A tryptophan on a helix, with a pair of neighboring tyrosines and several lysines nearby, marks the binding site on the YchJ-like middle NTF2-like domain-containing protein from Fluviicola.

Target sequence: MSLESVQLCYCGSNKPFENCCEPFLQGTNFPSTAEELMRSRYSAYVTMNVSYILETTSPKYRKYYNPKSILEWASKSTWISLEIISSSEKRVKFVATYLDETGVLTRHTEDSQFEKIGGRWYFMDGE

Starting minibinder, 73 residues: DEEEERDLLSLIRRHGDQQAGYWNEHFLGDWPPELLDVAARVVERRPEGVSEAILRRIADLVAAERARRAAAQ

Predicted complex (target, then binder):
Amino acid sequence: MSLESVQLCYCGSNKPFENCCEPFLQGTNFPSTAEELMRSRYSAYVTMNVSYILETTSPKYRKYYNPKSILEWASKSTWISLEIISSSEKRVKFVATYLDETGVLTRHTEDSQFEKIGGRWYFMDGE
Amino acid sequence: DEEEERDLLSLIRRHGDQQAGYWNEHFLGDWPPELLDVAARVVERRPEGVSEAILRRIADLVAAERARRAAAQ
């Protein structure tokens, strides 16, 4: 990031990255809502922070995810935008738009489910 | 087991054809043998809502992973 500009958060909040998702990705603060967690997980894909993606996936589902697989997919995608369609206590519906590895525009819609376990929010599953 | 079959099917449907790049060569690399067996059974059942291309891709990944492990020991 240049000294003369402020990087807006990748999650589409229109806040500076350093005042939105960056503290969550660095572990200096923790998401207080499912939506904050969802937005931070999107930013983690954009910045290829694979450990954050795994750490915020519930232990029940974590075994299905391979770090190298996530990294390859995230790094070969060109992330364009995130739009939150609706948000409730434990569910966030969103559209993530990106170019896949062959340059094809993809719009991924998901209704993600989250749970708060031991004071921390975790991603559970999506539809 | 039945719960793992449901979890895996949910994962397959979540990513589907929209995220075809998700089904890459590293996908199954850390999976225990019993989970590879679950994957094989799920794709064999040809569940509704999953394209034949994705089912074939996952079946190929399972076969390749089993072959790699057999060659390693």

The binder's first helix lies against target Tyr64 and Tyr65, a long loop passes target Trp73 and Ser69, and the second helix returns to Tyr64. All structures and rankings here come from computed predictions of the interface, with no affinity measured. Each variant makes substitutions in the best binder so far, called the reference, and is compared with it.

Problem: How do G21W in the loop and L35Y in the second helix affect the starting design?

Solution: The variant ranks far worse. Binder Gly21 originally grazes target Trp73, and binder Leu35 rests on target Tyr64. With both enlarged, no reliable binding arrangement emerges. Crowding is plausible, but neither substitution can be singled out.

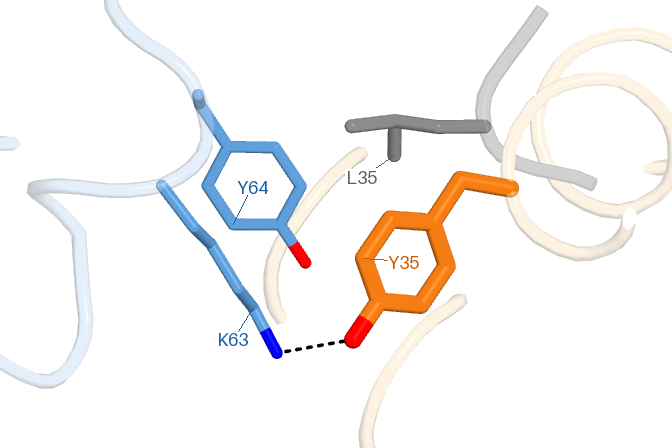
L35Y beside target Lys63 and Tyr64, with the old side chain gray, the new one orange and target residues blue. Throughout, dashed lines are the polar contacts of just the one model drawn; the discussion ignores those that don't recur across predictions.

Problem: What does H26F do in the loop?

Solution: It ranks far worse. Binder His26 lies against target Lys68, Ser69 and Glu72, hydrogen bonding to Glu72 and, through its backbone, to Asn66. The phenylalanine variant cannot be placed with confidence, suggesting that a wholly nonpolar ring suits this polar patch poorly.

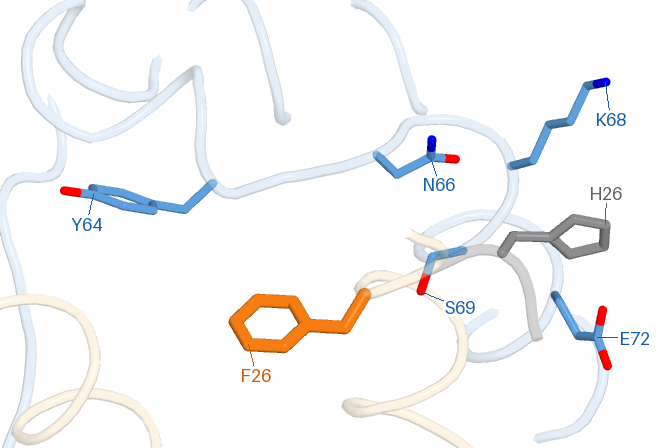
H26F laid onto the earlier pose, near target Asn66, Lys68, Ser69 and Glu72.

Problem: How does E4W in the first helix fare alongside G21F?

Solution: The pair ranks far worse, leaving the binder's position uncertain. Tryptophan cannot keep binder Glu4's salt bridge to target Lys63, and a ring again replaces the flexible glycine beside target Trp73. Either change could be responsible.

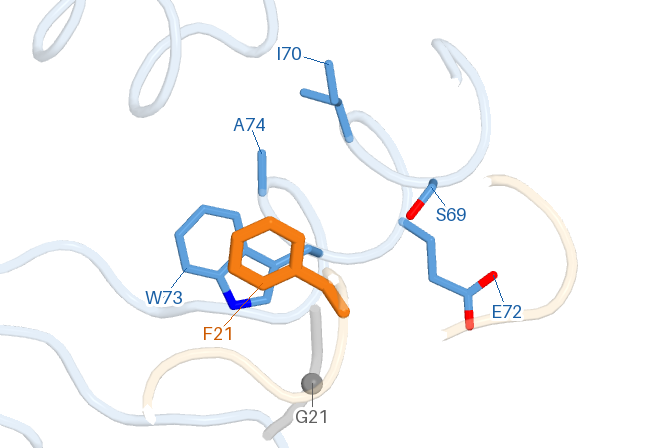
G21F superimposed on the earlier pose, near target Ser69, Glu72 and Trp73.

Problem: What follows from combining E4D with the loop substitution Q19L?

Solution: This variant ranks worse. Aspartate shortens the acid that reaches target Lys63, while leucine removes the binder amide lying against target Trp73 and His108. No dependable model of the complex shows which matters more.

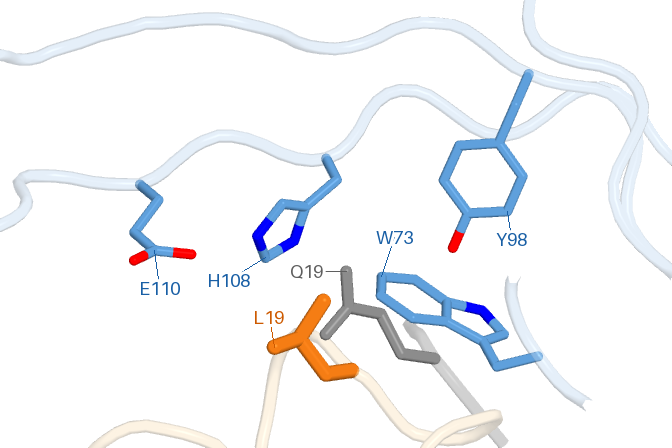
Q19L with target Trp73, Tyr98, His108 and Glu110.

Problem: Where does a variant carrying D7Q in the first helix and Y22F and F27N in the loop rank?

Solution: It ranks worse. In the reference, binder Asp7 touches target Tyr61 and hydrogen bonds to Tyr64, binder Tyr22 leans on target Tyr65, and binder Phe27 only brushes the surface. A charge, a hydroxyl and a ring disappear together, and the new geometry is too uncertain to separate their effects.

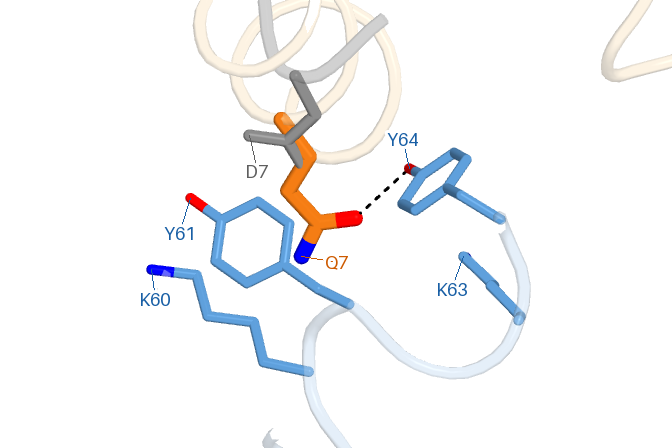
D7Q among target Lys60, Tyr61, Lys63 and Tyr64.

Problem: What happens with two aliphatic replacements, D7V and H26L?

Solution: The design ranks far worse and has no convincing placement. Neither new side chain can supply the hydrogen bonds that binder Asp7 and His26 make to target Tyr64 and Glu72, respectively, so lost polarity may contribute.

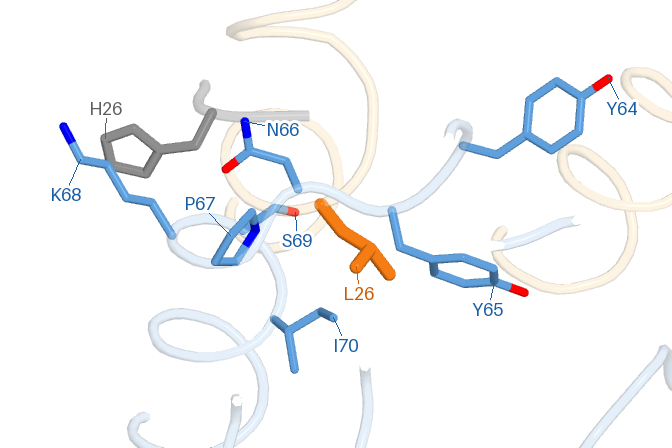
H26L from this variant, overlaid on the earlier pose by target Asn66, Lys68 and Ser69.

Problem: How does H26L fare alone?

Solution: It ranks worse, though less severely than with D7V, which suggests that the valine adds its own cost. The new contacts are unresolved, but leucine, like phenylalanine, offers nothing polar to target Lys68, Ser69 and Glu72.

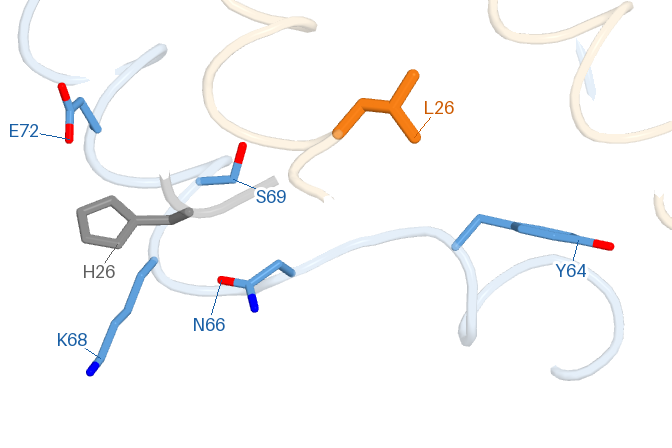
H26L alone on the earlier pose, near target Lys68, Ser69 and Glu72.

Problem: What is the effect of Q19S?

Solution: The variant ranks worse, with no trustworthy fit to inspect. Serine remains polar but is probably too short to lie across target Trp73 and His108 as binder Gln19 does.

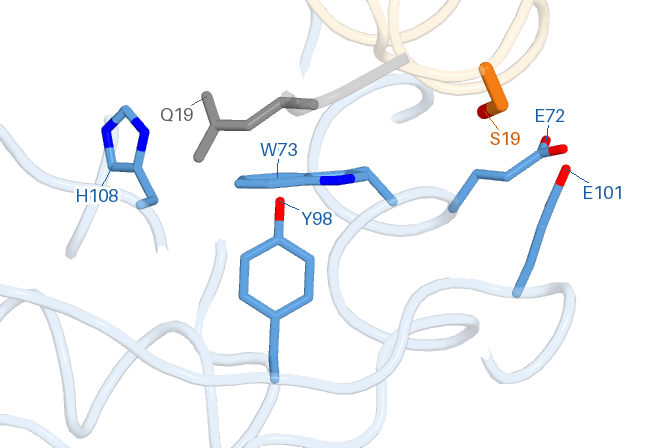
Q19S mapped onto the earlier pose, beside target Trp73, Tyr98 and His108.

Problem: And Q19L by itself?

Solution: It ranks far worse, again without a settled arrangement. Taken with serine, branched, nonpolar leucine suggests that target Trp73 and His108 favor both glutamine's reach and its amide. The contacts do not explain the milder result when E4D accompanies it.

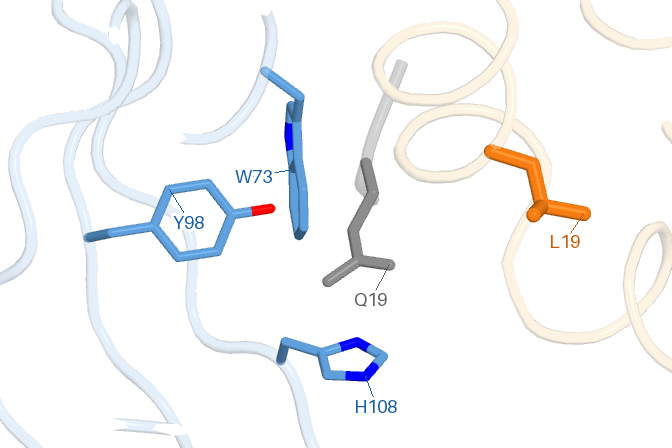
Q19L set onto the earlier pose, with target Trp73, Tyr98 and His108.

Problem: What comes of changing two loop aromatics with Y22W and W31L?

Solution: The result ranks far worse, so the starting design remains the reference. Binder Tyr22 and Trp31 cover target Tyr65 and Tyr64, respectively. Enlarging one ring and removing the other may spoil that fit, although the new contacts cannot be assigned.

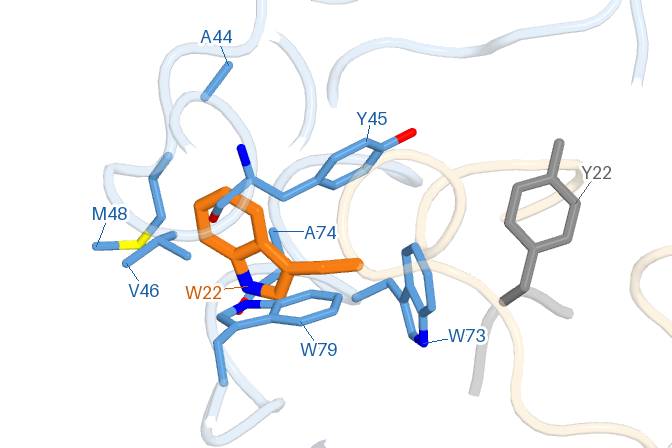
Y22W laid over the earlier pose, near target Tyr45, Trp73 and Trp79.

Problem: How does L11F in the first helix perform with Y22F?

Solution: This pair ranks better and becomes the reference. Where binder Leu11 touches target Tyr65, Phe11 reaches Tyr64 as well. Binder Phe22 keeps target Tyr65 and adds Trp73. Nearby, binder Glu4 and Leu8 pick up target Tyr64, while binder Asp7 lets go of it and of target Tyr61. Broader aromatic packing plausibly explains the gain, with neither substitution isolated.

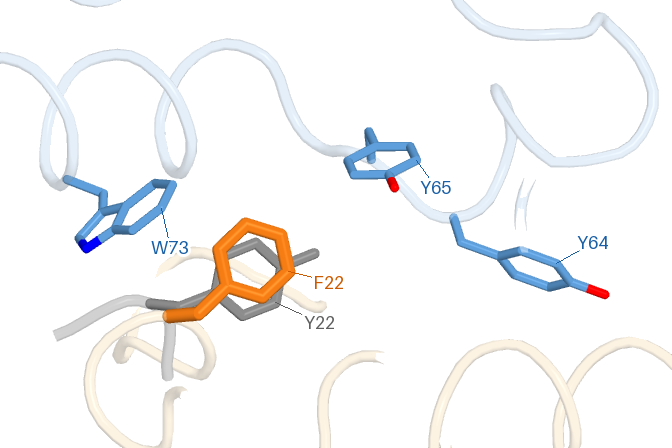
Y22F beside target Tyr64, Tyr65 and Trp73.

Problem: What does F27A do to this reference?

Solution: It ranks better and is carried forward. Binder Phe27 by now presses against target Tyr64 and Ser69, which alanine only skims. Hydrogen bonds appear from binder Arg14 to target Tyr65 and from binder Gln18 to target His108, so removing the ring may let other parts of the interface settle.

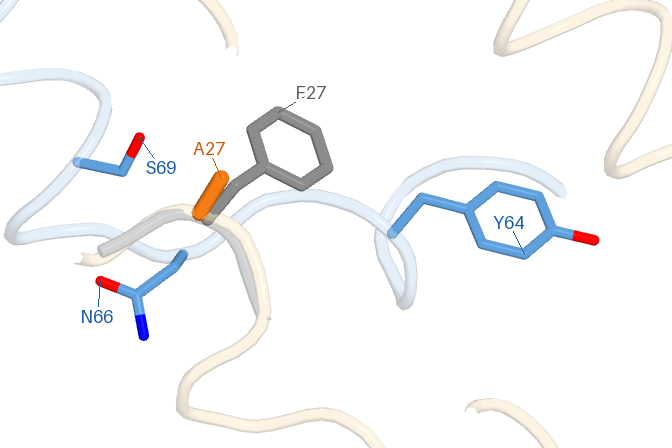
F27A near target Tyr64, Asn66 and Ser69.

Problem: How do D7E and the loop substitution G29A compare with the reference?

Solution: Together they rank worse. Binder Asp7 now forms a salt bridge with target Lys60. Glu7 keeps it and hydrogen bonds to target Tyr64, but binder Glu4 loses its bonds to target Lys63 and Tyr64, perhaps displaced by the longer acid. Binder position 29 hardly meets target Asn66 in either form.

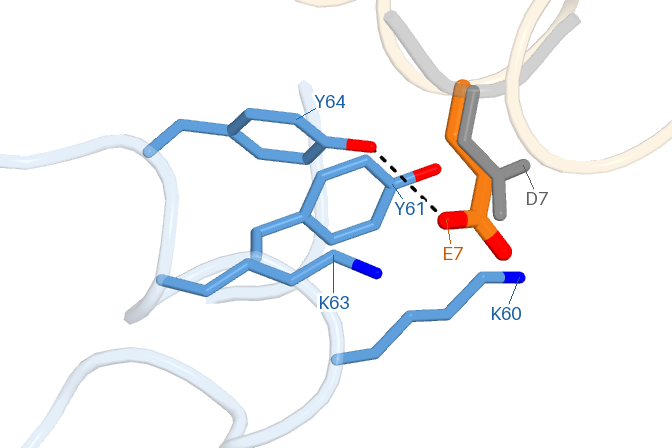
D7E with target Lys60, Tyr61, Lys63 and Tyr64.

Problem: What changes with D30Q in the loop?

Solution: The variant ranks about the same, and the reference stays. Binder Asp30's hydrogen bond to target Asn66 gives way to glutamine packing against the same residue, apparently an even trade.

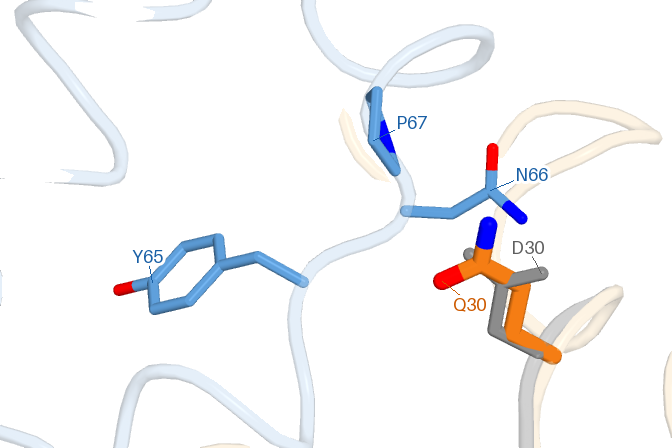
D30Q beside target Tyr65, Asn66 and Pro67.

Problem: What does D7E do without G29A?

Solution: It still ranks worse. Binder Glu7 touches target Lys60 but lacks aspartate's salt bridge to it and its contact with target Tyr64. Binder Glu4 again loses its bonds to target Lys63 and Tyr64, supporting the idea that an extra methylene disturbs the neighboring acid.

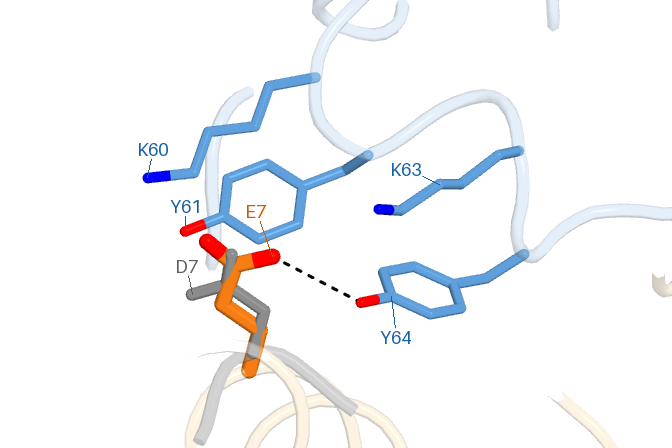
D7E alone among target Lys60, Tyr61, Lys63 and Tyr64.

Problem: Where does W31L rank on its own?

Solution: It ranks far worse. Binder Trp31 lies on target Tyr64 and hydrogen bonds to its backbone, whereas the leucine variant finds no reliable position. Leucine has neither the indole's broad face nor its NH donor, and both may matter.

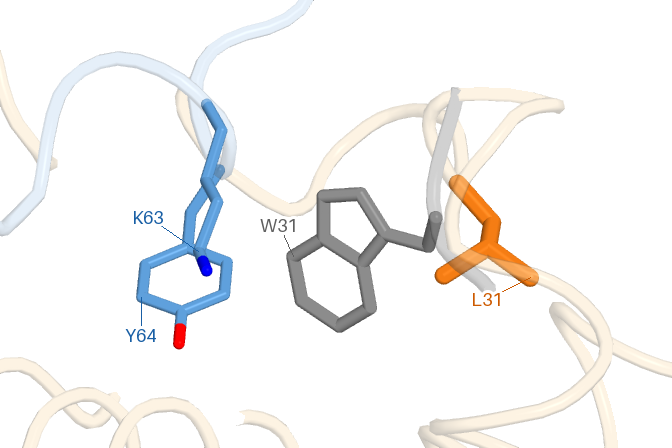
W31L next to target Lys63 and Tyr64.

Problem: What results from R14H in the first helix plus A20P and H26Y in the loop?

Solution: The variant ranks better, and all three substitutions enter the reference. Binder Arg14 forms a salt bridge with target Glu110 and a hydrogen bond with Tyr65, but sits near the target's positive Arg41. His14 avoids that repulsion, hydrogen bonds to target Glu110 and rests against Phe123 and Gly126.

Binder Ala20 has no lasting contact, while Pro20 meets target Asp100 and Thr106 and makes a backbone hydrogen bond to Trp73. Proline may also stiffen the loop. Binder Tyr26 gives up histidine's hydrogen bond to target Glu72 but lies along Lys68, Ser69 and Glu72, its backbone bonding to Asn66. Its hydroxyl may suit this patch better than bare phenylalanine does, though no single substitution can take the credit.

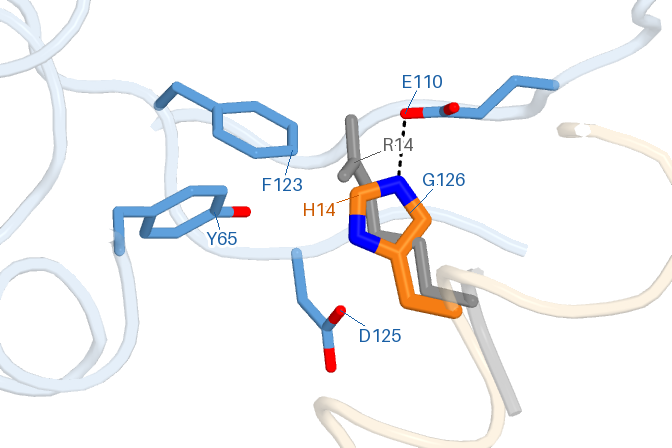
R14H with target Tyr65, Glu110, Phe123, Asp125 and Gly126.

Problem: How does D7E fare when paired with the reversion F11L?

Solution: The pair ranks far worse and is dropped. Binder Leu11 keeps target Tyr64 but exchanges Tyr65 for Asp125, and binder Ser10 loses its hydrogen bond to that aspartate. Binder Glu7 moves the salt bridge from target Lys60 to Lys63 and bonds to Tyr64, which binder Glu4 again releases. The drop exceeds that of D7E alone, hinting that Phe11 matters, although the reference has since changed.

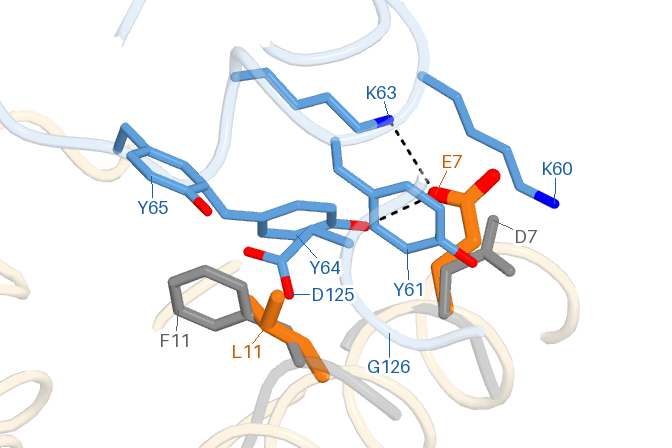
D7E and F11L near target Lys60, Lys63, Tyr64, Tyr65 and Asp125.

The best design overall carries L11F, R14H, A20P, Y22F, H26Y and F27A. It ranks far better than the start, and its interface is predicted with confidence.

Final sequence: DEEEERDLLSFIRHHGDQQPGFWNEYALGDWPPELLDVAARVVERRPEGVSEAILRRIADLVAAERARRAAAQ

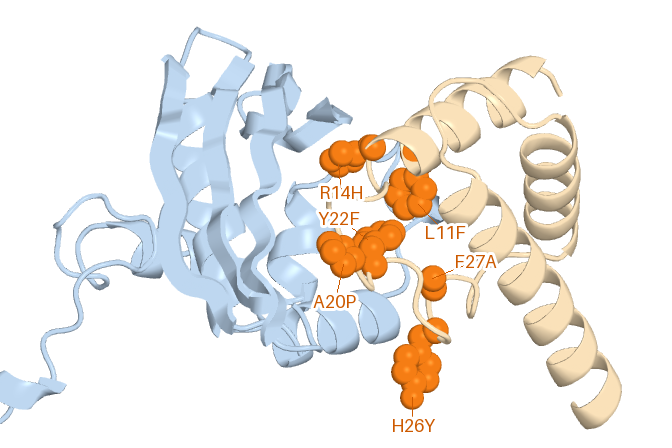
The final complex, with the target pale blue, the binder pale orange and side chains that differ from the start as orange spheres.

Against this target, the predictions favor aromatic cover for Tyr64 and Tyr65, supplied by binder Phe11, Phe22 and Trp31, with the clearest evidence for the tryptophan. Beside these rings they favor acids of particular lengths: binder Glu4 for target Lys63 and the shorter binder Asp7 for target Lys60. The binder's loop does best with glutamine at 19 against target Trp73 and His108, a ring bearing a polar group at 26, and a small alanine at 27, while position 30 accepts aspartate or glutamine. Binder His14 and Pro20 engage the target's strands, though their support comes only in combination with Tyr26.

In the binder, the predictions argue against lengthening Asp7, putting serine or leucine at 19, placing a wholly nonpolar side chain at 26, or reducing Trp31 to leucine. Large rings at Gly21 also look unfavorable, although they appear only alongside other substitutions.